The starting design is a nanobody that finds no well-defined position on its target, an HxlR-type helix-turn-helix protein from Bacteroidota. All structures and binding effects here are computed estimates, untested at the bench.

Target: MESKNDKNEFKSLACIQSLKAIEDALHVLGGKWKLRIVVGIASGYNRFNELQKAVEGISARVLSNELEDLETNGVIVRKVEAEATPVIVSYEPTEYANTVIPIVNTLADWGKNHRNKLQNECHL

Starting nanobody: QLQLQESGPGLVKPSETLSLTCTVSGGSVSVFNAFWGWIRQPPGKGLEWIGDINSFGNTDYNPSLENRVTISVDTSKNQFSLKLSSVTAADTAVYYCARLRAIGPGRRVLDVRGQGTLVTVSS

Predicted complex (target, then binder):
């Protein structure tokens, strides 16, 4: 026998599990900057100053924090070429970062489709 | 072992569109740092970079060709392609697909190259 409370609890549990998964994804990749930083690194802007210039509007303090978060979550690694003159510090994607590619592309596709929808409706 | 293979027509009529496909094997086109590109060598001349595309759809084209060039990626087929419109005899060349690696902003080095395919533009 399925009670109304059991059925509601079952649906609520499934919703809570989906929300937790989304929260985990946003913790790693969410916010104003993380995906833009990731794409910048992928485009060859892998030194701090180059990346700050490529990600318009980001402060050095915020960029440093975001890079630390991305490194902690295994998306990028900081590389130090201590034998170079001057010492070279760069940021490189990990193999795990390849899993981010479809997320970025899906978001970009959705954003493009949404922009087209708004433009067509505005002309009415 | 990553391998790149060009395919497409070897003969194209003037004013038409040159269309080539590169099939990637031994690896994926969906690689974070990869740039998938096209280079060509006209008879008796050096290599000319045509353009490239990364896994996010960001393209960079040779300014002398950019009005006529489209590069795209098909991840489901593990391929990328070149379209060069309004061709003339000056577009006759050996065309190579390539994986490029960034060594700085706007700077690329050739990492892996295909065998090349001759495309002749002639009536």

Numbering runs sequentially along each chain, not by an antibody scheme. Mutations are always in the nanobody, and the residues they contact belong to the target. Each design is compared with the reference, the best design so far.

We begin with S30L/P105V, in CDR1 and CDR3, where neither original residue has assignable contacts. Predicted binding is essentially unchanged. L30 lies against target I101 and V105 against Y45 and E50, but these contacts bring no evident advantage.

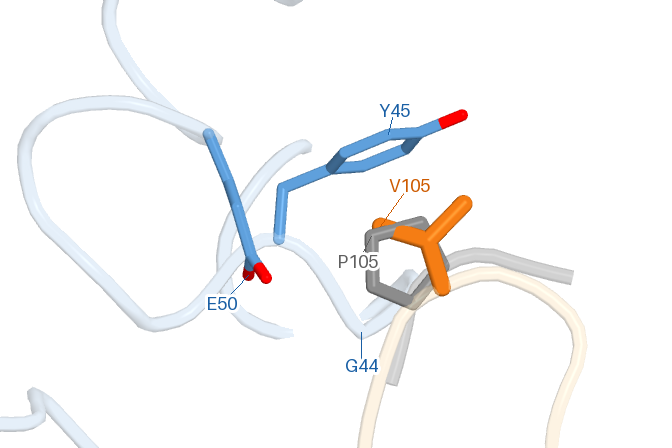
P105V near target G44, Y45 and E50, with the old side chain gray, the new one orange and the target's residues blue. In every panel, a dashed line is a polar contact in that particular model; the discussion ignores those that don't recur across predictions.

N33Y/S55V enlarges two polar residues in CDR1 and CDR2, again without known partners. It underperforms in silico. The nanobody remains unsettled, so there are no contacts to explain why.

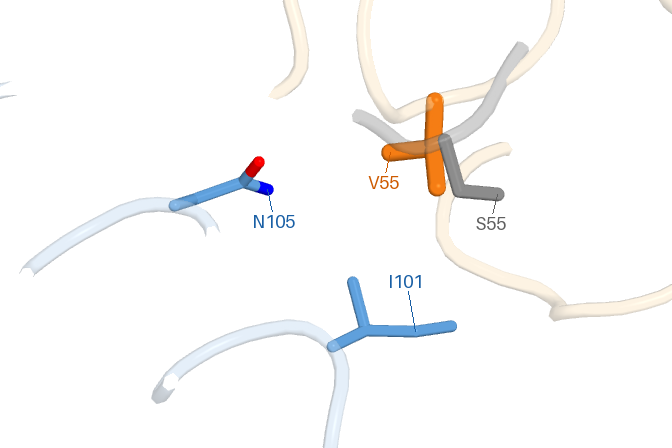
S55V beside target I101 and N105.

F32M/P105G replaces a CDR1 aromatic and the CDR3 proline, neither reliably placed, with more flexible residues. The result is a predicted gain, and this becomes the reference. M32 nestles among target V38, A42, P93, A97, V100 and I101, and its backbone hydrogen-bonds to N98; the G105 backbone bonds to E50. Methionine plausibly molds itself to this largely helical, hydrophobic pocket while glycine frees CDR3, though their contributions cannot be separated.

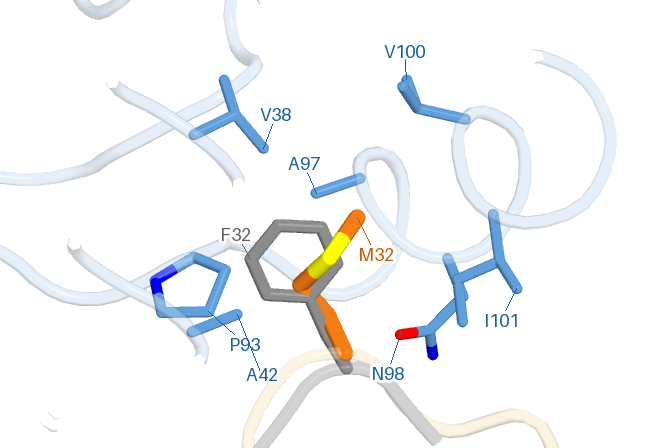
F32M among target V38, A42, P93, A97, V100 and I101.

In V29I/S55A, V29 has no lasting partner, while S55 rests on target I101 and bonds through its backbone to N105. Predicted affinity holds level. I29 still makes no stable contact and A55 keeps both interactions, suggesting that the serine hydroxyl is dispensable.

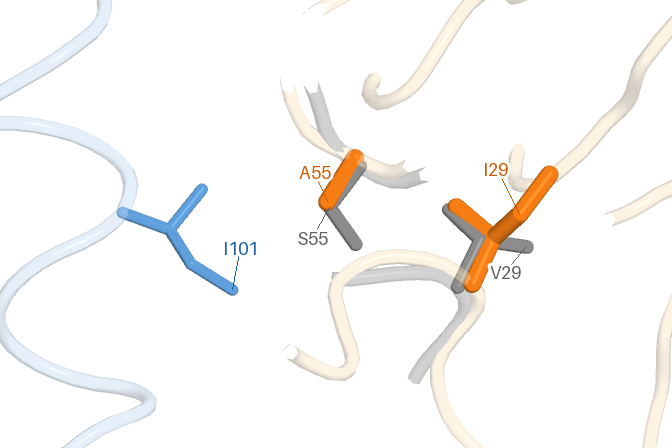
V29I/S55A with target I101.

N33Y/F56Q alters N33, which leans on target P93, and F56, which covers V39, I101 and V104. Predicted affinity falls sharply, and the nanobody loses its defined position. Glutamine is probably a poor cover for that hydrophobic patch, although tyrosine at 33 may also contribute.

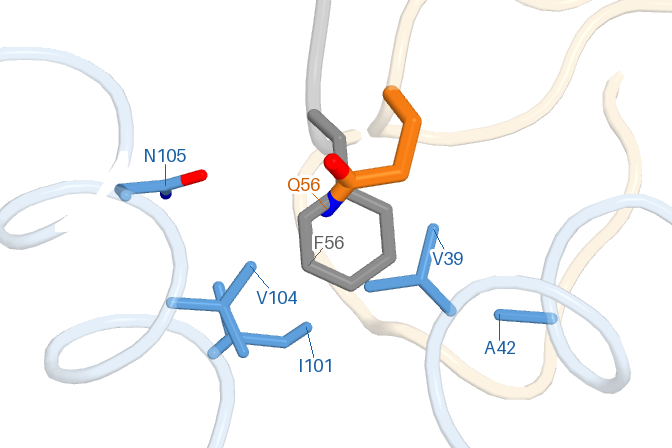
F56Q with target V39, A42, I101 and V104.

N33V/S55G changes the residues lying on target P93 and I101, respectively. This too is a large predicted loss, with no reliable binding mode. A branched valine might distort CDR1, or glycine might loosen CDR2 and give up its packing on I101.

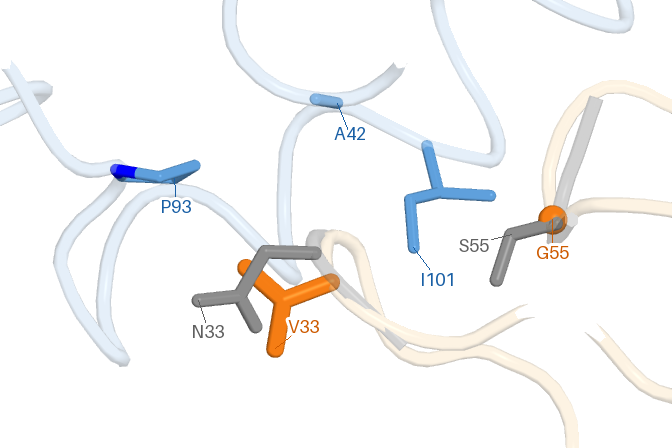
N33V/S55G near target A42, P93 and I101.

G105N/G106D adds side chains to two CDR3 glycines, the first bonded to target E50 and the second grazing G44. There is no appreciable predicted change. N105 trades the E50 bond for packing against Y45, and D106 has no steady partner, so that bond appears replaceable.

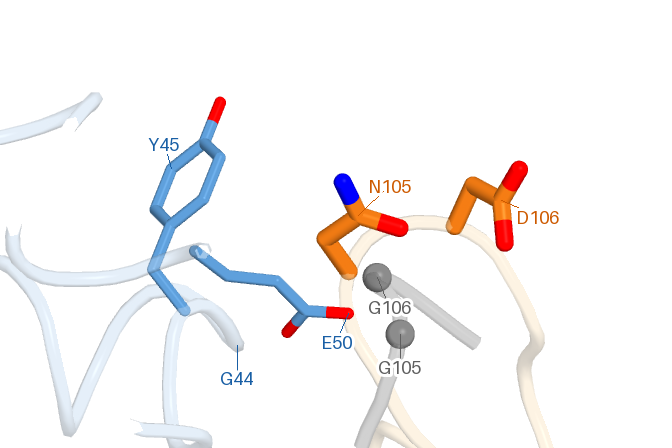
G105N/G106D near target G44, Y45 and E50.

M32W/G105Q enlarges both the methionine in the hydrophobic pocket and the glycine bonded to target E50. It is predicted to impair binding severely, leaving no dependable placement. Since position 105 has just tolerated asparagine, an oversized tryptophan is the likelier cause.

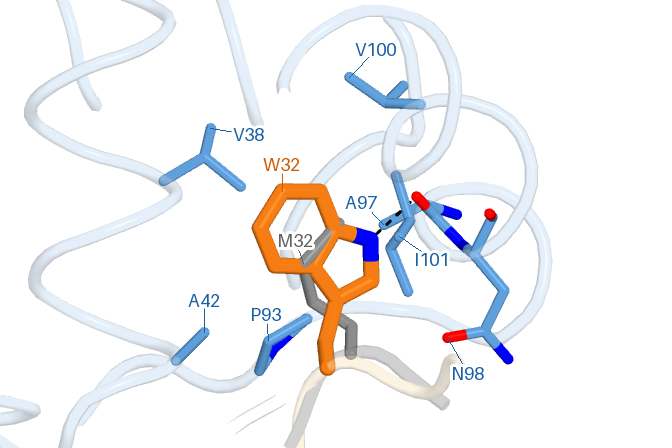
M32W among target V38, A42, P93, A97, V100 and I101.

M32W/G106D pairs the same pocket mutation with a change to the glycine that brushes target G44. The design underperforms badly in silico and again fails to settle. G106D was tolerated earlier, which strengthens the inference that the pocket cannot accommodate an indole.

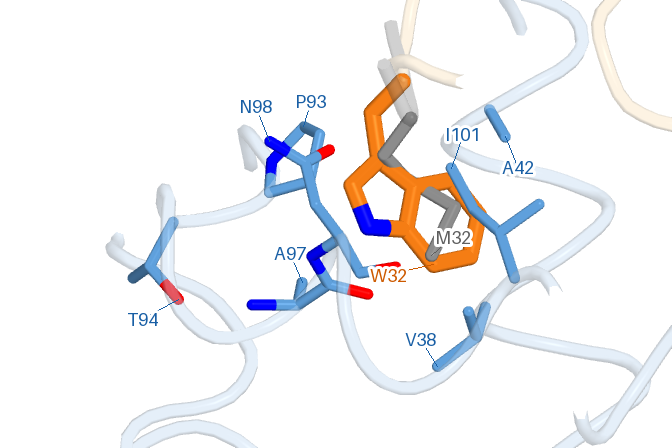
M32W with target V38, A42, P93, T94, A97 and I101.

F56P/I103T replaces the ring over target V39, I101 and V104, along with an isoleucine that just reaches N46. Predicted affinity falls. P56 retains only V39, and T103 has no stable contact. Nanobody N54 and N58 gain hydrogen bonds to target S43, but these apparently cannot make up for the lost hydrophobic packing.

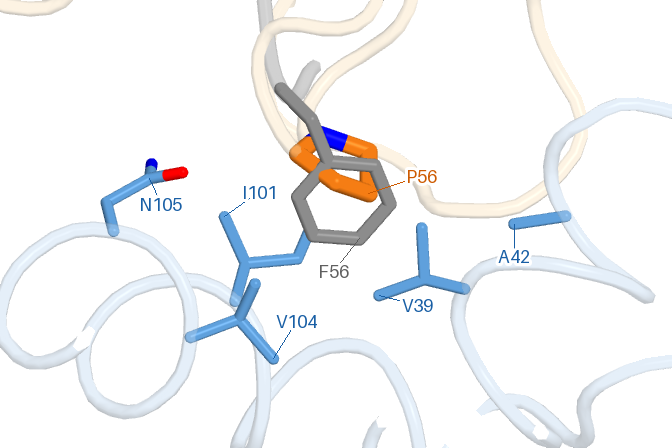
F56P with target V39, A42, I101 and V104.

S30N/A102T changes two peripheral residues: S30 skims target N98 and I101, and A102 skims G44. The design matches the reference in silico. N30 now sits against I101 and T102 against G44, but these closer contacts from small polar side chains seem to add little.

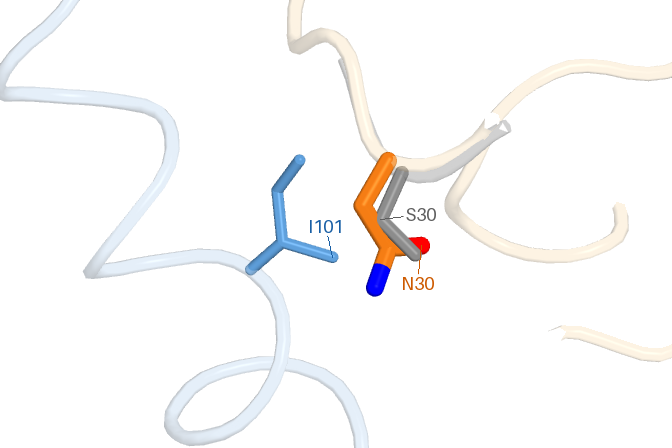
S30N beside target I101.

N58I/A102L puts larger aliphatic groups at positions in light contact with target S43 and G44. It outperforms the reference in silico, and both mutations carry forward. L102 lies against G44, while I58 only grazes V39 and S43. Nanobody N54 gains a bond to S43, and the backbones of I103 and G106 bond to target N46, although N33 leaves P93 and G105 releases E50. Leucine may help seat CDR3 on the target loop, where glycine leaves room for a bulky neighbor, but I58 could share the credit.

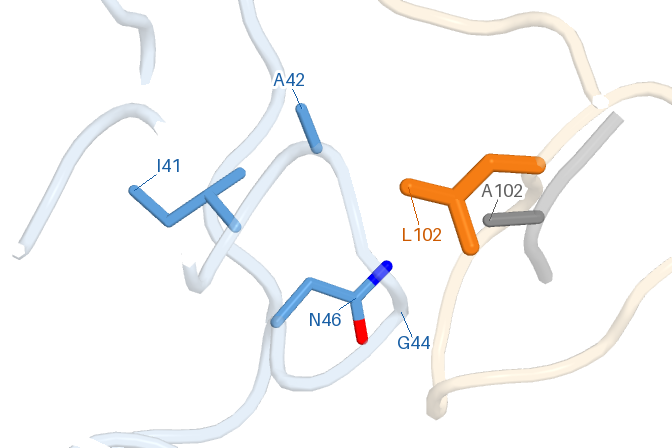
A102L near target I41, A42, G44 and N46.

L102Y/G105V changes that leucine on target G44 and the glycine whose backbone now bonds to S90. The outcome is a predicted loss. Y102 contacts G44 and N46 and hydrogen-bonds to the G44 backbone, and V105 meets R47. However, both CDR3 backbone bonds to N46 disappear, suggesting that the loop's fit matters more than added side-chain contacts.

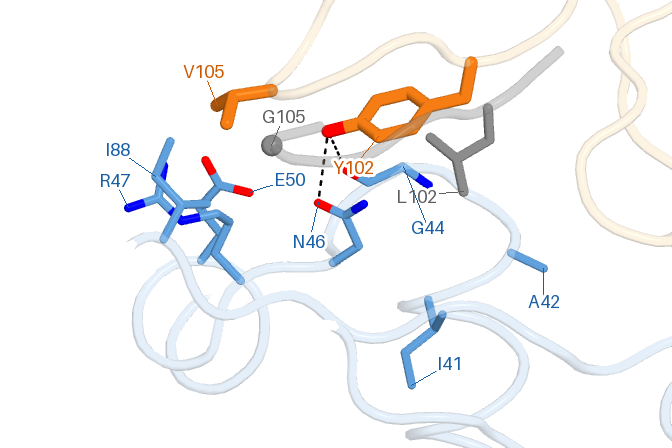
L102Y/G105V with target G44, N46, R47 and E50.

S55A/I103D revisits the serine at target I101 and N105, and puts a charge on the residue whose backbone bonds to N46. Predicted affinity rises, making this the reference. A55 and D103 preserve those interactions. Nanobody V31 now meets target N98, and the G105 backbone bonds to R47 as G106 lets go of N46. S55A made no difference in its earlier pairing, which hints at a role for aspartate, perhaps through attraction to R47, although no salt bridge is seen.

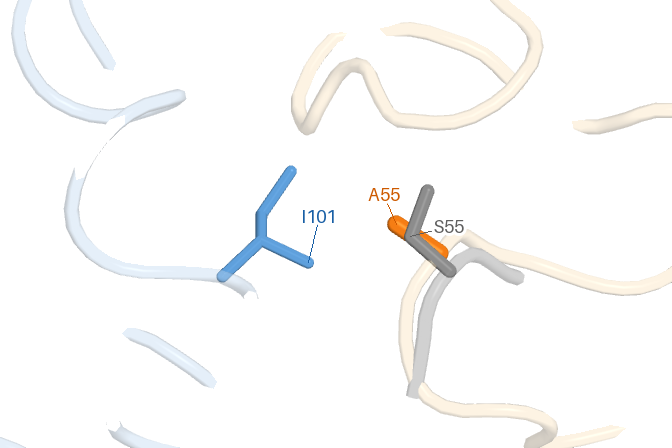
S55A beside target I101.

M32F/L102A restores the starting residues in the hydrophobic pocket and over target G44. A large predicted loss follows. F32 still occupies the pocket, gaining I41 and losing V100, while A102 scarcely reaches G44. The CDR3 bonds to target N46 and R47 vanish, as does the V31 contact with N98. A rigid ring may shift the nanobody just as the smaller alanine withdraws support from CDR3.

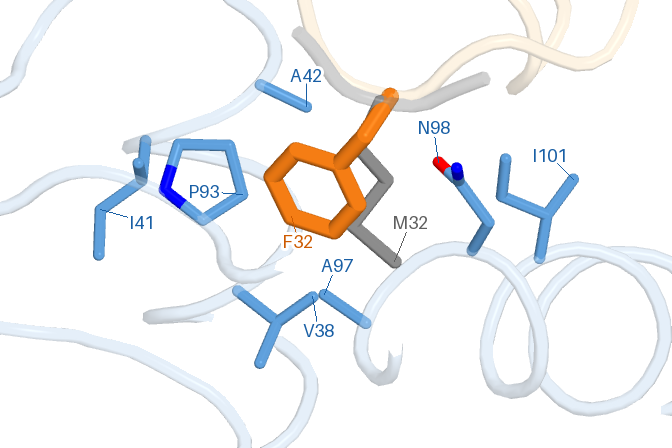
M32F among target V38, I41, A42, P93, A97 and I101.

L102A/D103I reverts the residue lying on target G44 and the one bonded to N46. It is predicted to impair binding. A102 makes only glancing contact, I103 has no steady partner, and G105 switches from target R47 back to E50. The L102 and D103 pair thus seems to hold CDR3 in register.

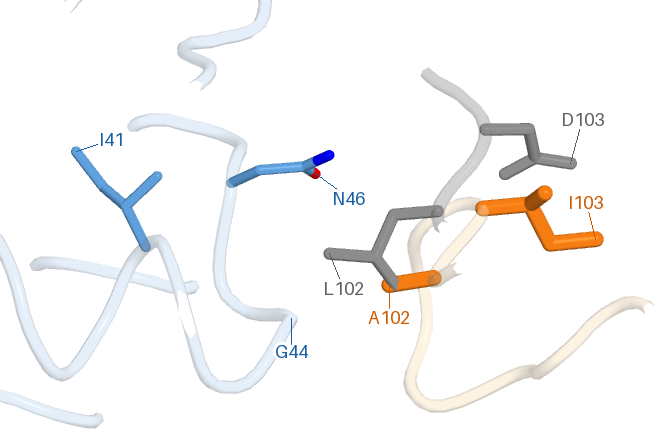
L102A/D103I near target I41, G44 and N46.

F56W/G106M enlarges the ring covering target V39, A42, I101 and V104, and the glycine skirting G44, N46 and R47. Predicted affinity drops steeply, and no clear binding mode survives. Either mutation could crowd the interface.

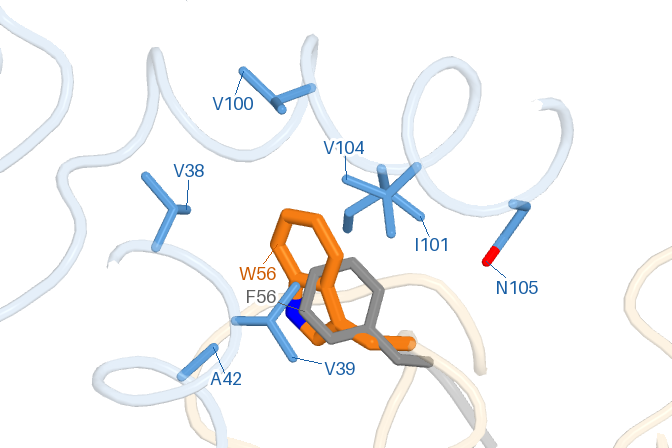
F56W with target V39, A42, I101 and V104.

L102A/G105S shortens the leucine on target G44 and replaces the glycine bonded to R47. This design underperforms in silico. A102 loses stable contact and S105 only brushes R47, which instead bonds to the backbone of nanobody G104. Every design carrying L102A shows a predicted loss, supporting a role for leucine, though it is never changed alone.

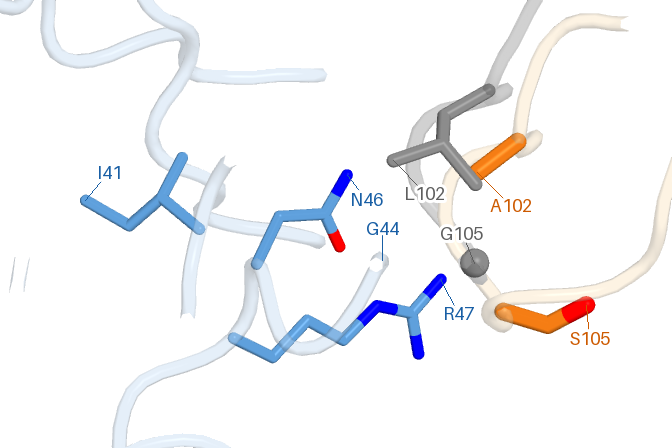
L102A/G105S near target I41, G44, N46 and R47.

The best design overall carries F32M/S55A/N58I/A102L/I103D/P105G. It far outperforms the start in silico and has a well-defined modeled interface.

Final nanobody: QLQLQESGPGLVKPSETLSLTCTVSGGSVSVMNAFWGWIRQPPGKGLEWIGDINAFGITDYNPSLENRVTISVDTSKNQFSLKLSSVTAADTAVYYCARLRLDGGGRRVLDVRGQGTLVTVSS

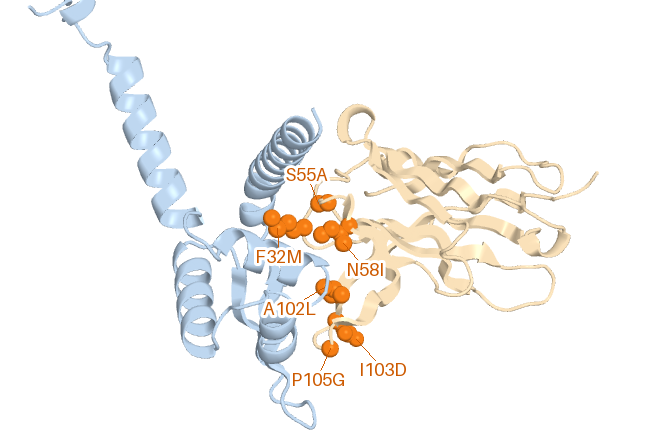
The whole final complex, with the target pale blue, the nanobody pale orange and the side chains that differ from the start as orange spheres.

The predictions favor a binder that covers the target's hydrophobic helical surface with closely fitting side chains. That means a flexible methionine at 32 in the pocket around target V38, A97 and V100, phenylalanine at 56 over V39, I101 and V104, and a small alanine or serine at 55, whose backbone bonds to N105. Around this core, nanobody V31 meets target N98, while F35 and N54 engage S43. In CDR3, they favor leucine at 102 against target G44, with aspartate at 103 and glycine at 105 offering backbone bonds to N46 and R47.

They disfavor aromatics at 32; tryptophan, glutamine or proline at 56; tyrosine or valine at 33; and alanine or tyrosine in place of L102, although each of these judgments rests on paired mutations. Extra bulk is best avoided wherever it costs the backbone bonds between CDR3 and the target loop.